The target is an HPt domain-containing protein from Gammaproteobacteria.

Target sequence: MNAVMKVIDKDLALQRAGGNAQLAAELFTMLLRELPQQRAGIEAALAAGDYPALQHLVHKLNGSATYCGVPALKAAADSLESALKRGETGVAVSGVATIVEEIERVLRQAA

Starting nanobody, numbered sequentially rather than by an antibody scheme: DVQLVESGGGLVQPGGSLRLSCAASESISSDIALAWYRQGPGEQRELVAVILEYDSTLYADSVKGRFTISRDNAKNMVYLLMSNLRPEDTAVYYCNRLNAKPWGQGTQVTVSS

This is the structural model for those sequences.
């Protein structure tokens, strides 16, 4: 099945906020403010080869992405987190590259 | 049916710190999103900080870098550590599940000389 993942999905964000549009917008705005720092932290953990820190940071991103209507970013975070939990650090470079690209897409599309 | 009771407010000088506590009447699942809100004089209630699934945290721009939300599920507690307080942080602070009603009594924080 070829699933098309949206960068930003406002209906999903509304659903996660229990139908409260103001809350959905507030959570998304909060995520936008966090994403540059989260990206920088993830890149730094990869560059240091600190896979426990990388897993922790990706885990945090995965949790916040769940609530904010960013399904493509959520999928990228979930994929890398799952691989890191299995000890598959060989995919960390490509997995982080995907996360960074999806963060940039969210930031660009929200601008 | 879970009741959340805020405490820890008070009068503090600008630049000071406070830690607010929120006690739940029963166990709170770790996948339930919890939040601190505040309402200043003559203002609408606004979302300040959220602790989400996986203890992911999000903050309003006005408090980022100064406030920290956390929770201790073993003690049924949620906390808001506030640092470098400003007069603009003066408000009644409320703890609740994200998007839940009704609101508790809140706890007053006053930042003034």
């Amino acid at each position: 099945m070829n699933a098309v993942m949206k960068v930003i999905d406002k209906d999903l964000a509304l659903q996660r906020a229990g139908g409260n549009a103001q809350l959905a917008a507030e959570l998304f705005t909060m995520l936008l403010r966090e994403l540059p720092q989260q990206r920088a932290g993830i890149e730094a953990a990869l560059a240091a080869g600190d896979y426990p820190a990388l897993q922790h940071l990706v885990h945090k991103l995965n949790g916040s992405a769940t609530y904010c209507g960013v399904p493509a970013l959520k999928a990228a975070a979930d994929s890398l987190e799952s691989a890191l939990k299995r000890g598959e650090t060989g995919v960390a470079v490509s997995g982080v590259a995907t996360i960074v690209e999806e963060i940039e897409r969210v930031l660009r599309q929200a601008a | 049916d879970v009741q959340l009771v805020e405490s820890g407010g008070g009068l503090v000088q600008p630049g000071g710190s406070l830690r607010l506590s929120c006690a739940a009447s029963e166990s709170i699942s770790s996948d339930i999103a919890l939040a601190w809100y505040r309402q200043g004089p003559g203002e609408q209630r606004e979302l300040v900080a959220v602790i989400l699934e996986y203890d992911s945290t999000l903050y309003a721009d006005s408090v980022k870098g100064r406030f920290t939300i956390s929770r201790d599920n073993a003690k049924n507690m949620v906390y808001l550590l506030m640092s470098n307080l400003r007069p603009e942080d003066t408000a009644v602070y409320y703890c609740n599940r994200l998007n839940a009603k009704p609101w508790g009594q809140g706890t007053q924080v006053t930042v003034s000389s």

All structures and binding effects here are computed, and only experiments could confirm them.

The first mutant makes Y54T and S56N in CDR2 of the starting nanobody, the initial reference. Tyr54 rests on target His59, Asn62 and Gly63, while Ser56 lies against Gly63 and Ser64 and hydrogen-bonds to the backbone of target Lys60 and Ser64. Predicted affinity is far lower. No reliable pose emerges, though the larger asparagine may fit poorly so near the target helix.

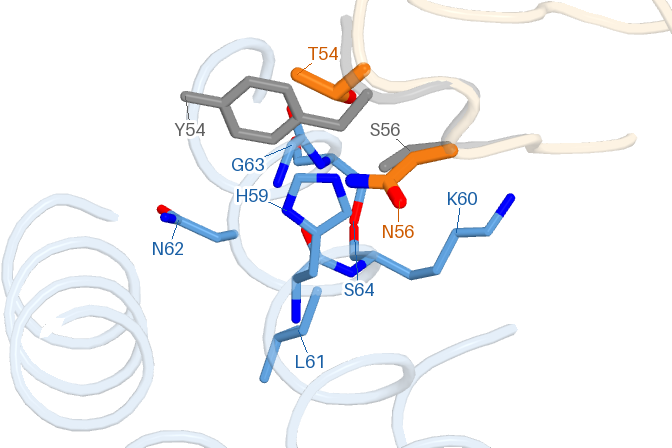
S56N and Y54T overlaid on the reference pose near target His59, Lys60 and Ser64, with old side chains gray, new ones orange and target residues blue. Throughout, dashed lines are the polar contacts of just the one model drawn; only those that persist from model to model count as bonds in the text.

Next, Y59L and L98S replace a CDR2 tyrosine that grazes target Met30 and Glu34 and a CDR3 leucine that sits against target Leu23. The result is a large predicted loss. The complex cannot be placed with confidence, but serine plausibly gives up a useful hydrophobic contact.

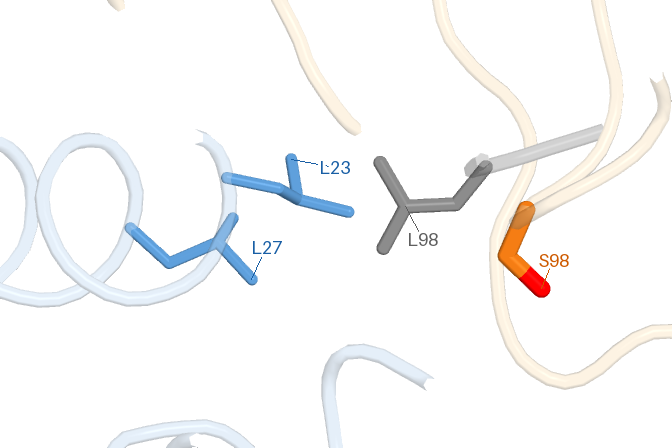
L98S overlaid on the reference pose beside target Leu23 and Leu27.

L52F, Y54H and L58I all fall in CDR2. Leu52 contacts target Ser64 and Tyr67, Tyr54 lies by target His59, and Leu58 meets target Met30, Leu31 and Ser64. This mutant scores far below the reference. Without a dependable structure, the loss cannot be assigned to any one mutation.

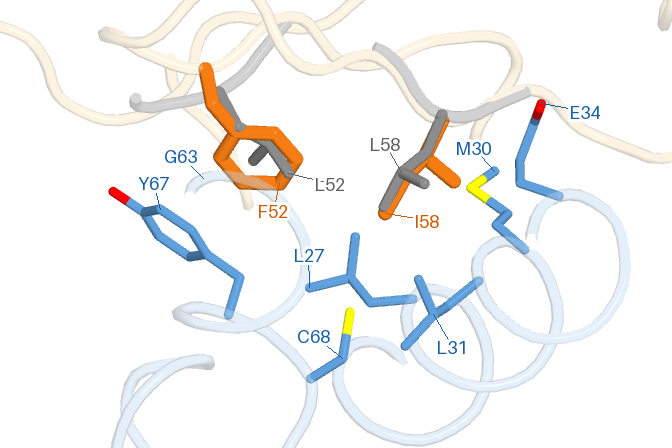
L58I and L52F overlaid on the reference pose near target Met30, Leu31 and Tyr67.

Y54G removes the ring beside target His59, and N99A shortens a CDR3 asparagine that touches target Leu23 and hydrogen-bonds to target Asn20 and the Ala17 backbone. Predicted affinity is essentially unchanged, so the reference stays. Gly54 makes a backbone hydrogen bond to target His59, and Ala99 rests on target Ala17. Binder Leu47 and Leu98 gain contacts while Ser56, Leu58 and Lys64 lose some, so the changes may offset one another.

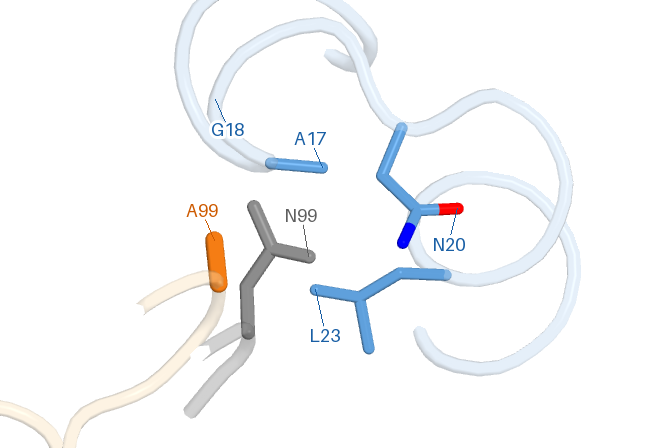
N99A beside target Ala17, Asn20 and Leu23.

Another mutant combines V50F, S56A and L98V. In the binder, Val50 of CDR2 only brushes target Leu27 and Met30, Ser56 bonds to the target backbone, and Leu98 contacts target Leu23. The modelled interaction gets weaker. The pose is uncertain, leaving crowding by phenylalanine, the missing hydroxyl and the shorter reach of valine as possible causes.

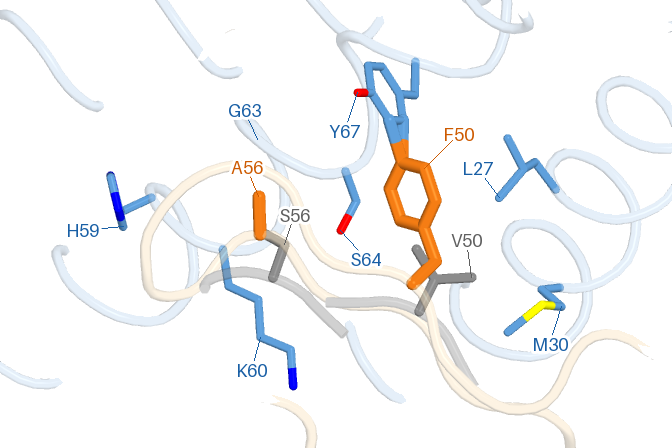
S56A and V50F with target Leu27, Met30, Lys60 and Ser64.

V50I enlarges the same valine near target Leu27 and Met30, while L98R puts a charge where leucine meets target Leu23. The predicted effect is negative. No trustworthy pose results, although arginine would seem a poor partner for a hydrophobic patch.

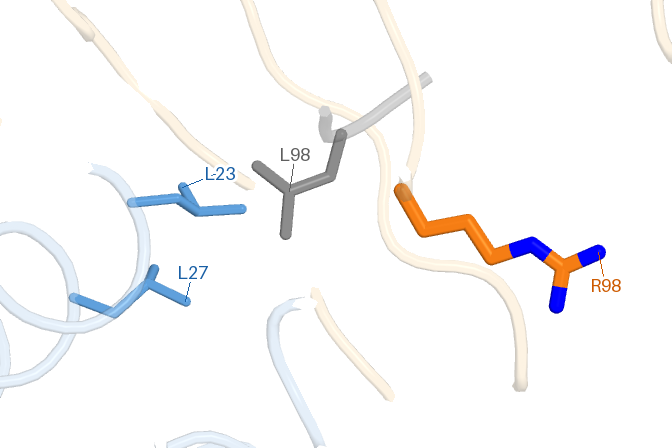
L98R near target Leu23 and Leu27.

L52F and N99A now come together, replacing the leucine on target Ser64 and Tyr67 and the asparagine bonded to target Ala17 and Asn20. Predicted affinity is far higher, and this mutant becomes the reference. Phe52 keeps the leucine's partners and also reaches target Gly63, whose lack of a side chain probably leaves room for a ring. Ala99 sits on target Ala17, and framework Arg45 and Leu47 gain backbone hydrogen bonds to target Gln22 and Glu26, respectively. Neither mutation is tested alone, but the earlier loss with L52F apparently depends on its companions.

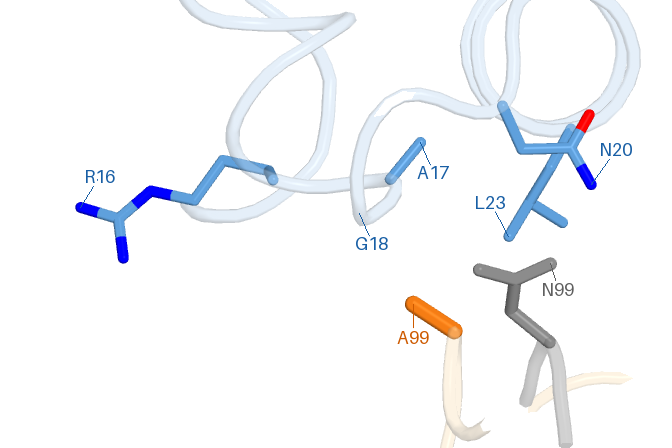
N99A among target Arg16, Ala17, Gly18 and Asn20.

F52L takes that ring off target Gly63, Ser64 and Tyr67, and Y54E replaces the tyrosine resting on target His59. The modelled interaction gets much weaker. Glu54 still contacts His59 and adds a backbone hydrogen bond to it, but Leu52 misses Gly63, and the new framework hydrogen bonds disappear. Losing Phe52 is a likely cause, though the added charge may contribute.

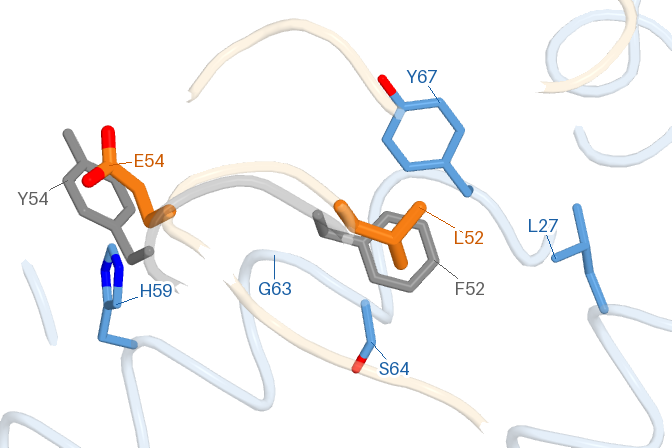
F52L and Y54E with target His59, Gly63, Ser64 and Tyr67.

D31G, F52Y and Y59M follow. Asp31 in CDR1 skims target Tyr67, Phe52 lies against it, and binder Tyr59 lightly touches target Met30. A large predicted loss results. With no reliable pose, it is only a guess that the hydroxyl of Tyr52 lacks room against the helix.

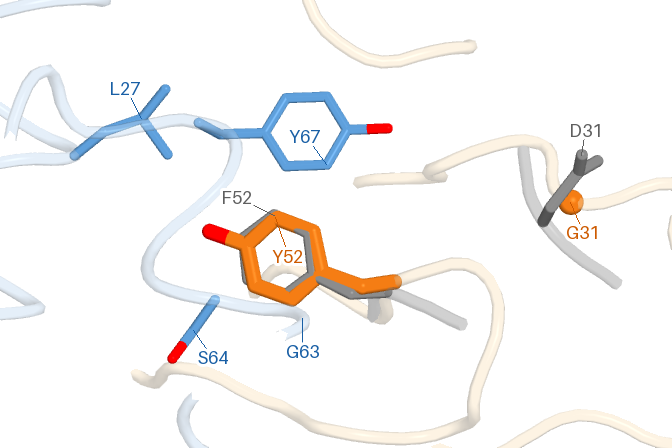
F52Y and D31G near target Gly63, Ser64 and Tyr67.

Y54G returns, paired with L58M. Tyr54 contacts target His59, and Leu58 touches target Met30, Leu31, Glu34 and Ser64. The predicted effect is positive, and both mutations are carried forward. Gly54 makes only glancing contact, while Met58 keeps the leucine's partners except Ser64. Flexible methionine may settle better on this surface, but the contacts do not explain the gain, particularly as binder Lys64 now sits near the like-charged target Arg33.

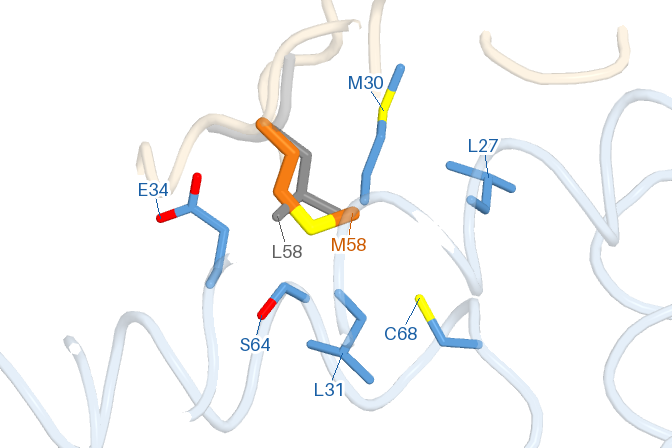
L58M with target Met30, Leu31, Glu34 and Ser64.

G54Y restores the ring where glycine grazes target His59 and Lys60, and A99D adds a charge where alanine meets target Ala17. The mutant scores below the reference. Tyr54 regains its packing against His59, but Asp99 hardly reaches target Ala17 and Gly18. A carboxylate probably suits this small nonpolar contact poorly, although the tyrosine could share responsibility.

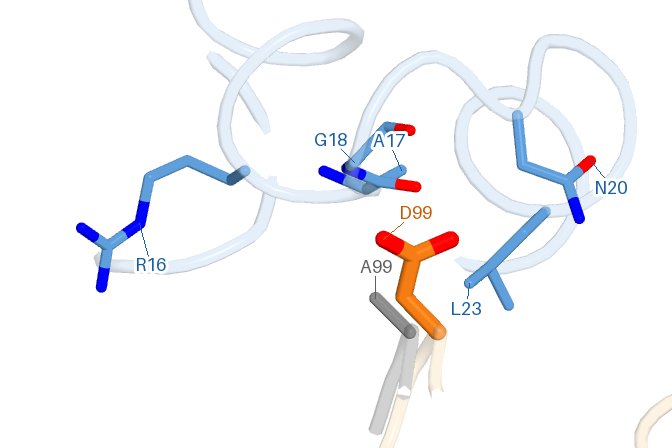
A99D beside target Ala17, Gly18 and Asn20.

D31W and Y59R alter the aspartate at the edge of target Tyr67 and the tyrosine whose backbone now hydrogen-bonds to target Arg33. Predicted affinity is much lower. The binding geometry is unresolved, so excess bulk from tryptophan and repulsion between the arginines remain conjectures.

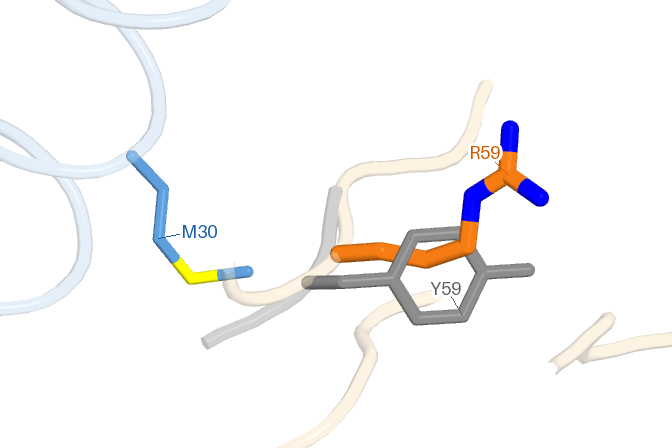
Y59R near target Met30.

A33P, D55G and S56G span CDR1 and CDR2. Ala33 lies on target Tyr67, Asp55 brushes target Lys60, and Ser56 touches that lysine and bonds to its backbone. The modelled interaction gets stronger, making this the new reference. Pro33 keeps the Tyr67 contact, both glycines merely skim Lys60, and binder Lys64 is no longer close to target Arg33. The serine's hydrogen bond appears dispensable here. Proline may steady CDR1 while the glycines ease the CDR2 turn, but their effects cannot be separated.

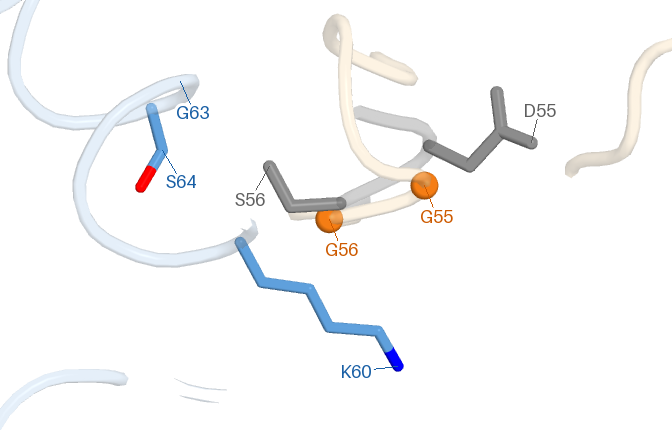
S56G and D55G with target Lys60, Gly63 and Ser64.

G54Q adds a side chain where glycine lightly contacts target His56, His59 and Lys60, and M58L reverts the methionine on target Met30, Leu31 and Glu34. The outcome is a predicted loss. Yet Gln54 nestles against target His59 and Gly63, Leu58 recovers target Ser64, and binder Asp31 gains a backbone hydrogen bond to target Tyr67. These added contacts do not account for the result.

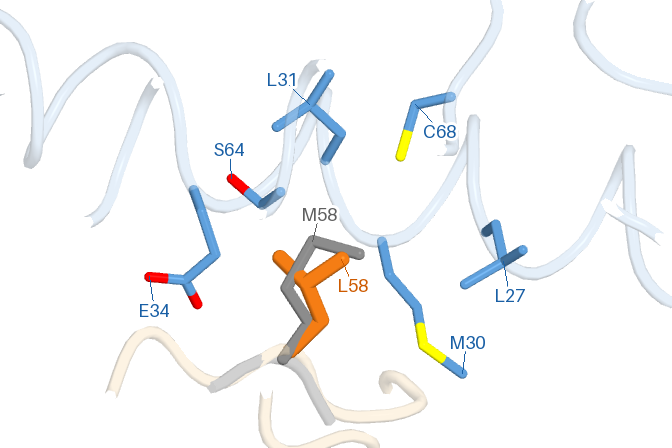
M58L among target Met30, Leu31, Glu34 and Ser64.

G55R and L98T replace the glycine near target Lys60 and the leucine that now spans target Leu23, Leu27 and Tyr67. The predicted effect is strongly negative. Arg55 finds no stable partner, Thr98 only grazes target Asn20, and the pose shifts, moving binder Pro33 from target Tyr67 to Ala17. This suggests that Leu98 is a hydrophobic anchor that small, polar threonine cannot replace.

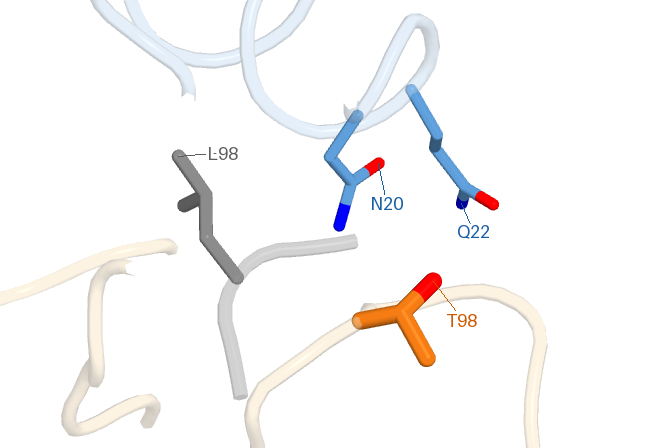
L98T near target Asn20 and Gln22, with the reference binder overlaid on the mutant's pose.

D31R, P33F and G55N come next. Asp31 skims target Tyr67, Pro33 rests on it, and Gly55 borders target Lys60. This combination scores far below the reference. Each new residue keeps much the same contact, and binder Val50 gains target Leu27, but framework Arg45 and Leu47 lose their backbone hydrogen bonds. The larger side chains may disturb how the framework sits.

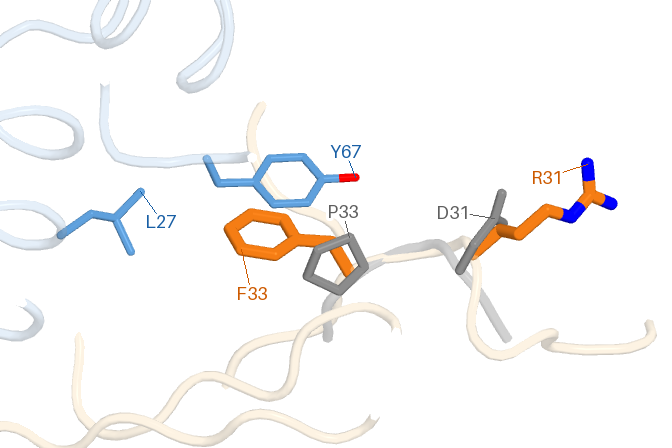
P33F and D31R with target Leu27 and Tyr67.

P33A and F52L restore starting residues in place of the proline on target Tyr67 and the phenylalanine across target Gly63, Ser64 and Tyr67. Predicted affinity falls sharply. Both still touch Tyr67, but Leu52 falls short of Gly63, and binder Met58 loses target Glu34. The resemblance to the earlier F52L mutant supports a role for the ring without isolating it.

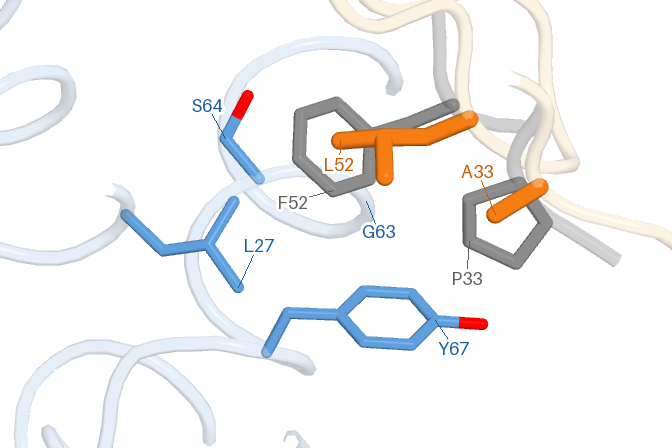
F52L and P33A beside target Gly63, Ser64 and Tyr67.

F52Y, G56D and L98R change that same ring, a glycine near target Lys60, and the leucine on target Leu23, Leu27 and Tyr67. The predicted loss is large. The nanobody adopts a different pose, with Tyr52 and Asp56 against target Tyr67, Asp56 hydrogen-bonding to it, and Arg98 just reaching target Asn20. Added polarity at the hydrophobic contacts probably disfavors the previous arrangement.

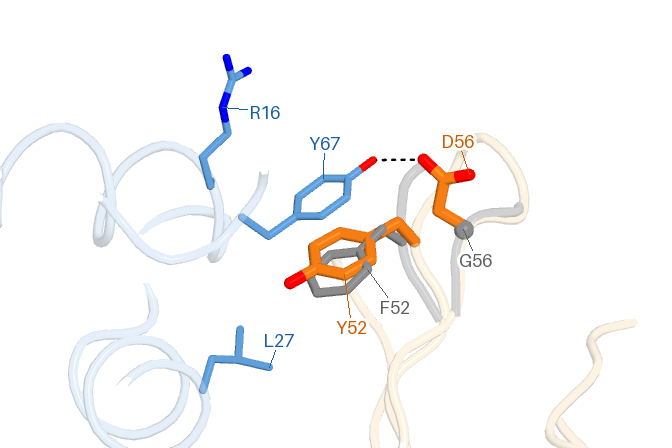
F52Y and G56D near target Arg16, Leu27 and Tyr67, with the reference binder overlaid on the mutant's pose.

The best design overall carries A33P, L52F, Y54G, D55G, S56G, L58M and N99A. Its interface is confidently modelled, and its predicted affinity is far higher than that of the starting nanobody.

Its sequence: DVQLVESGGGLVQPGGSLRLSCAASESISSDIPLAWYRQGPGEQRELVAVIFEGGGTMYADSVKGRFTISRDNAKNMVYLLMSNLRPEDTAVYYCNRLAAKPWGQGTQVTVSS

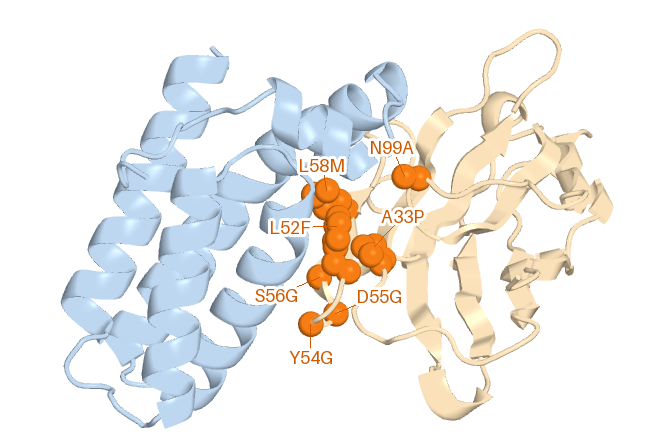
The whole final complex, with the target pale blue, the binder pale orange and side chains that differ from the start as orange spheres.

The predictions favor hydrophobic side chains fitted closely to this target's helices, though every preference is inferred from combined mutations. On the binder, they favor Phe52 across target Gly63, Ser64 and Tyr67, and Leu98 against target Leu23, Leu27 and Tyr67. Around these sit a flexible Met58 on target Met30, Leu31 and Glu34, a compact Pro33 on target Tyr67, and a small Ala99 on target Ala17. Glycines suit binder positions 54 to 56, despite making little contact.

The framework also carries part of the modelled interface. Its Leu47 covers target Leu23, Glu26, Leu27 and Met30, backbone hydrogen bonds reach target Gln22 and Glu26, and binder Asp61 and Lys64 form salt bridges with target Arg33 and Glu34, respectively.

The predictions disfavor combinations that replace binder Phe52 with leucine or tyrosine, shorten or charge Leu98, put aspartate at 99, replace Tyr59, or add bulk at 31, 33, 50 or the glycine turn. They favor a snug nonpolar fit that keeps the framework seated over simply adding contacts.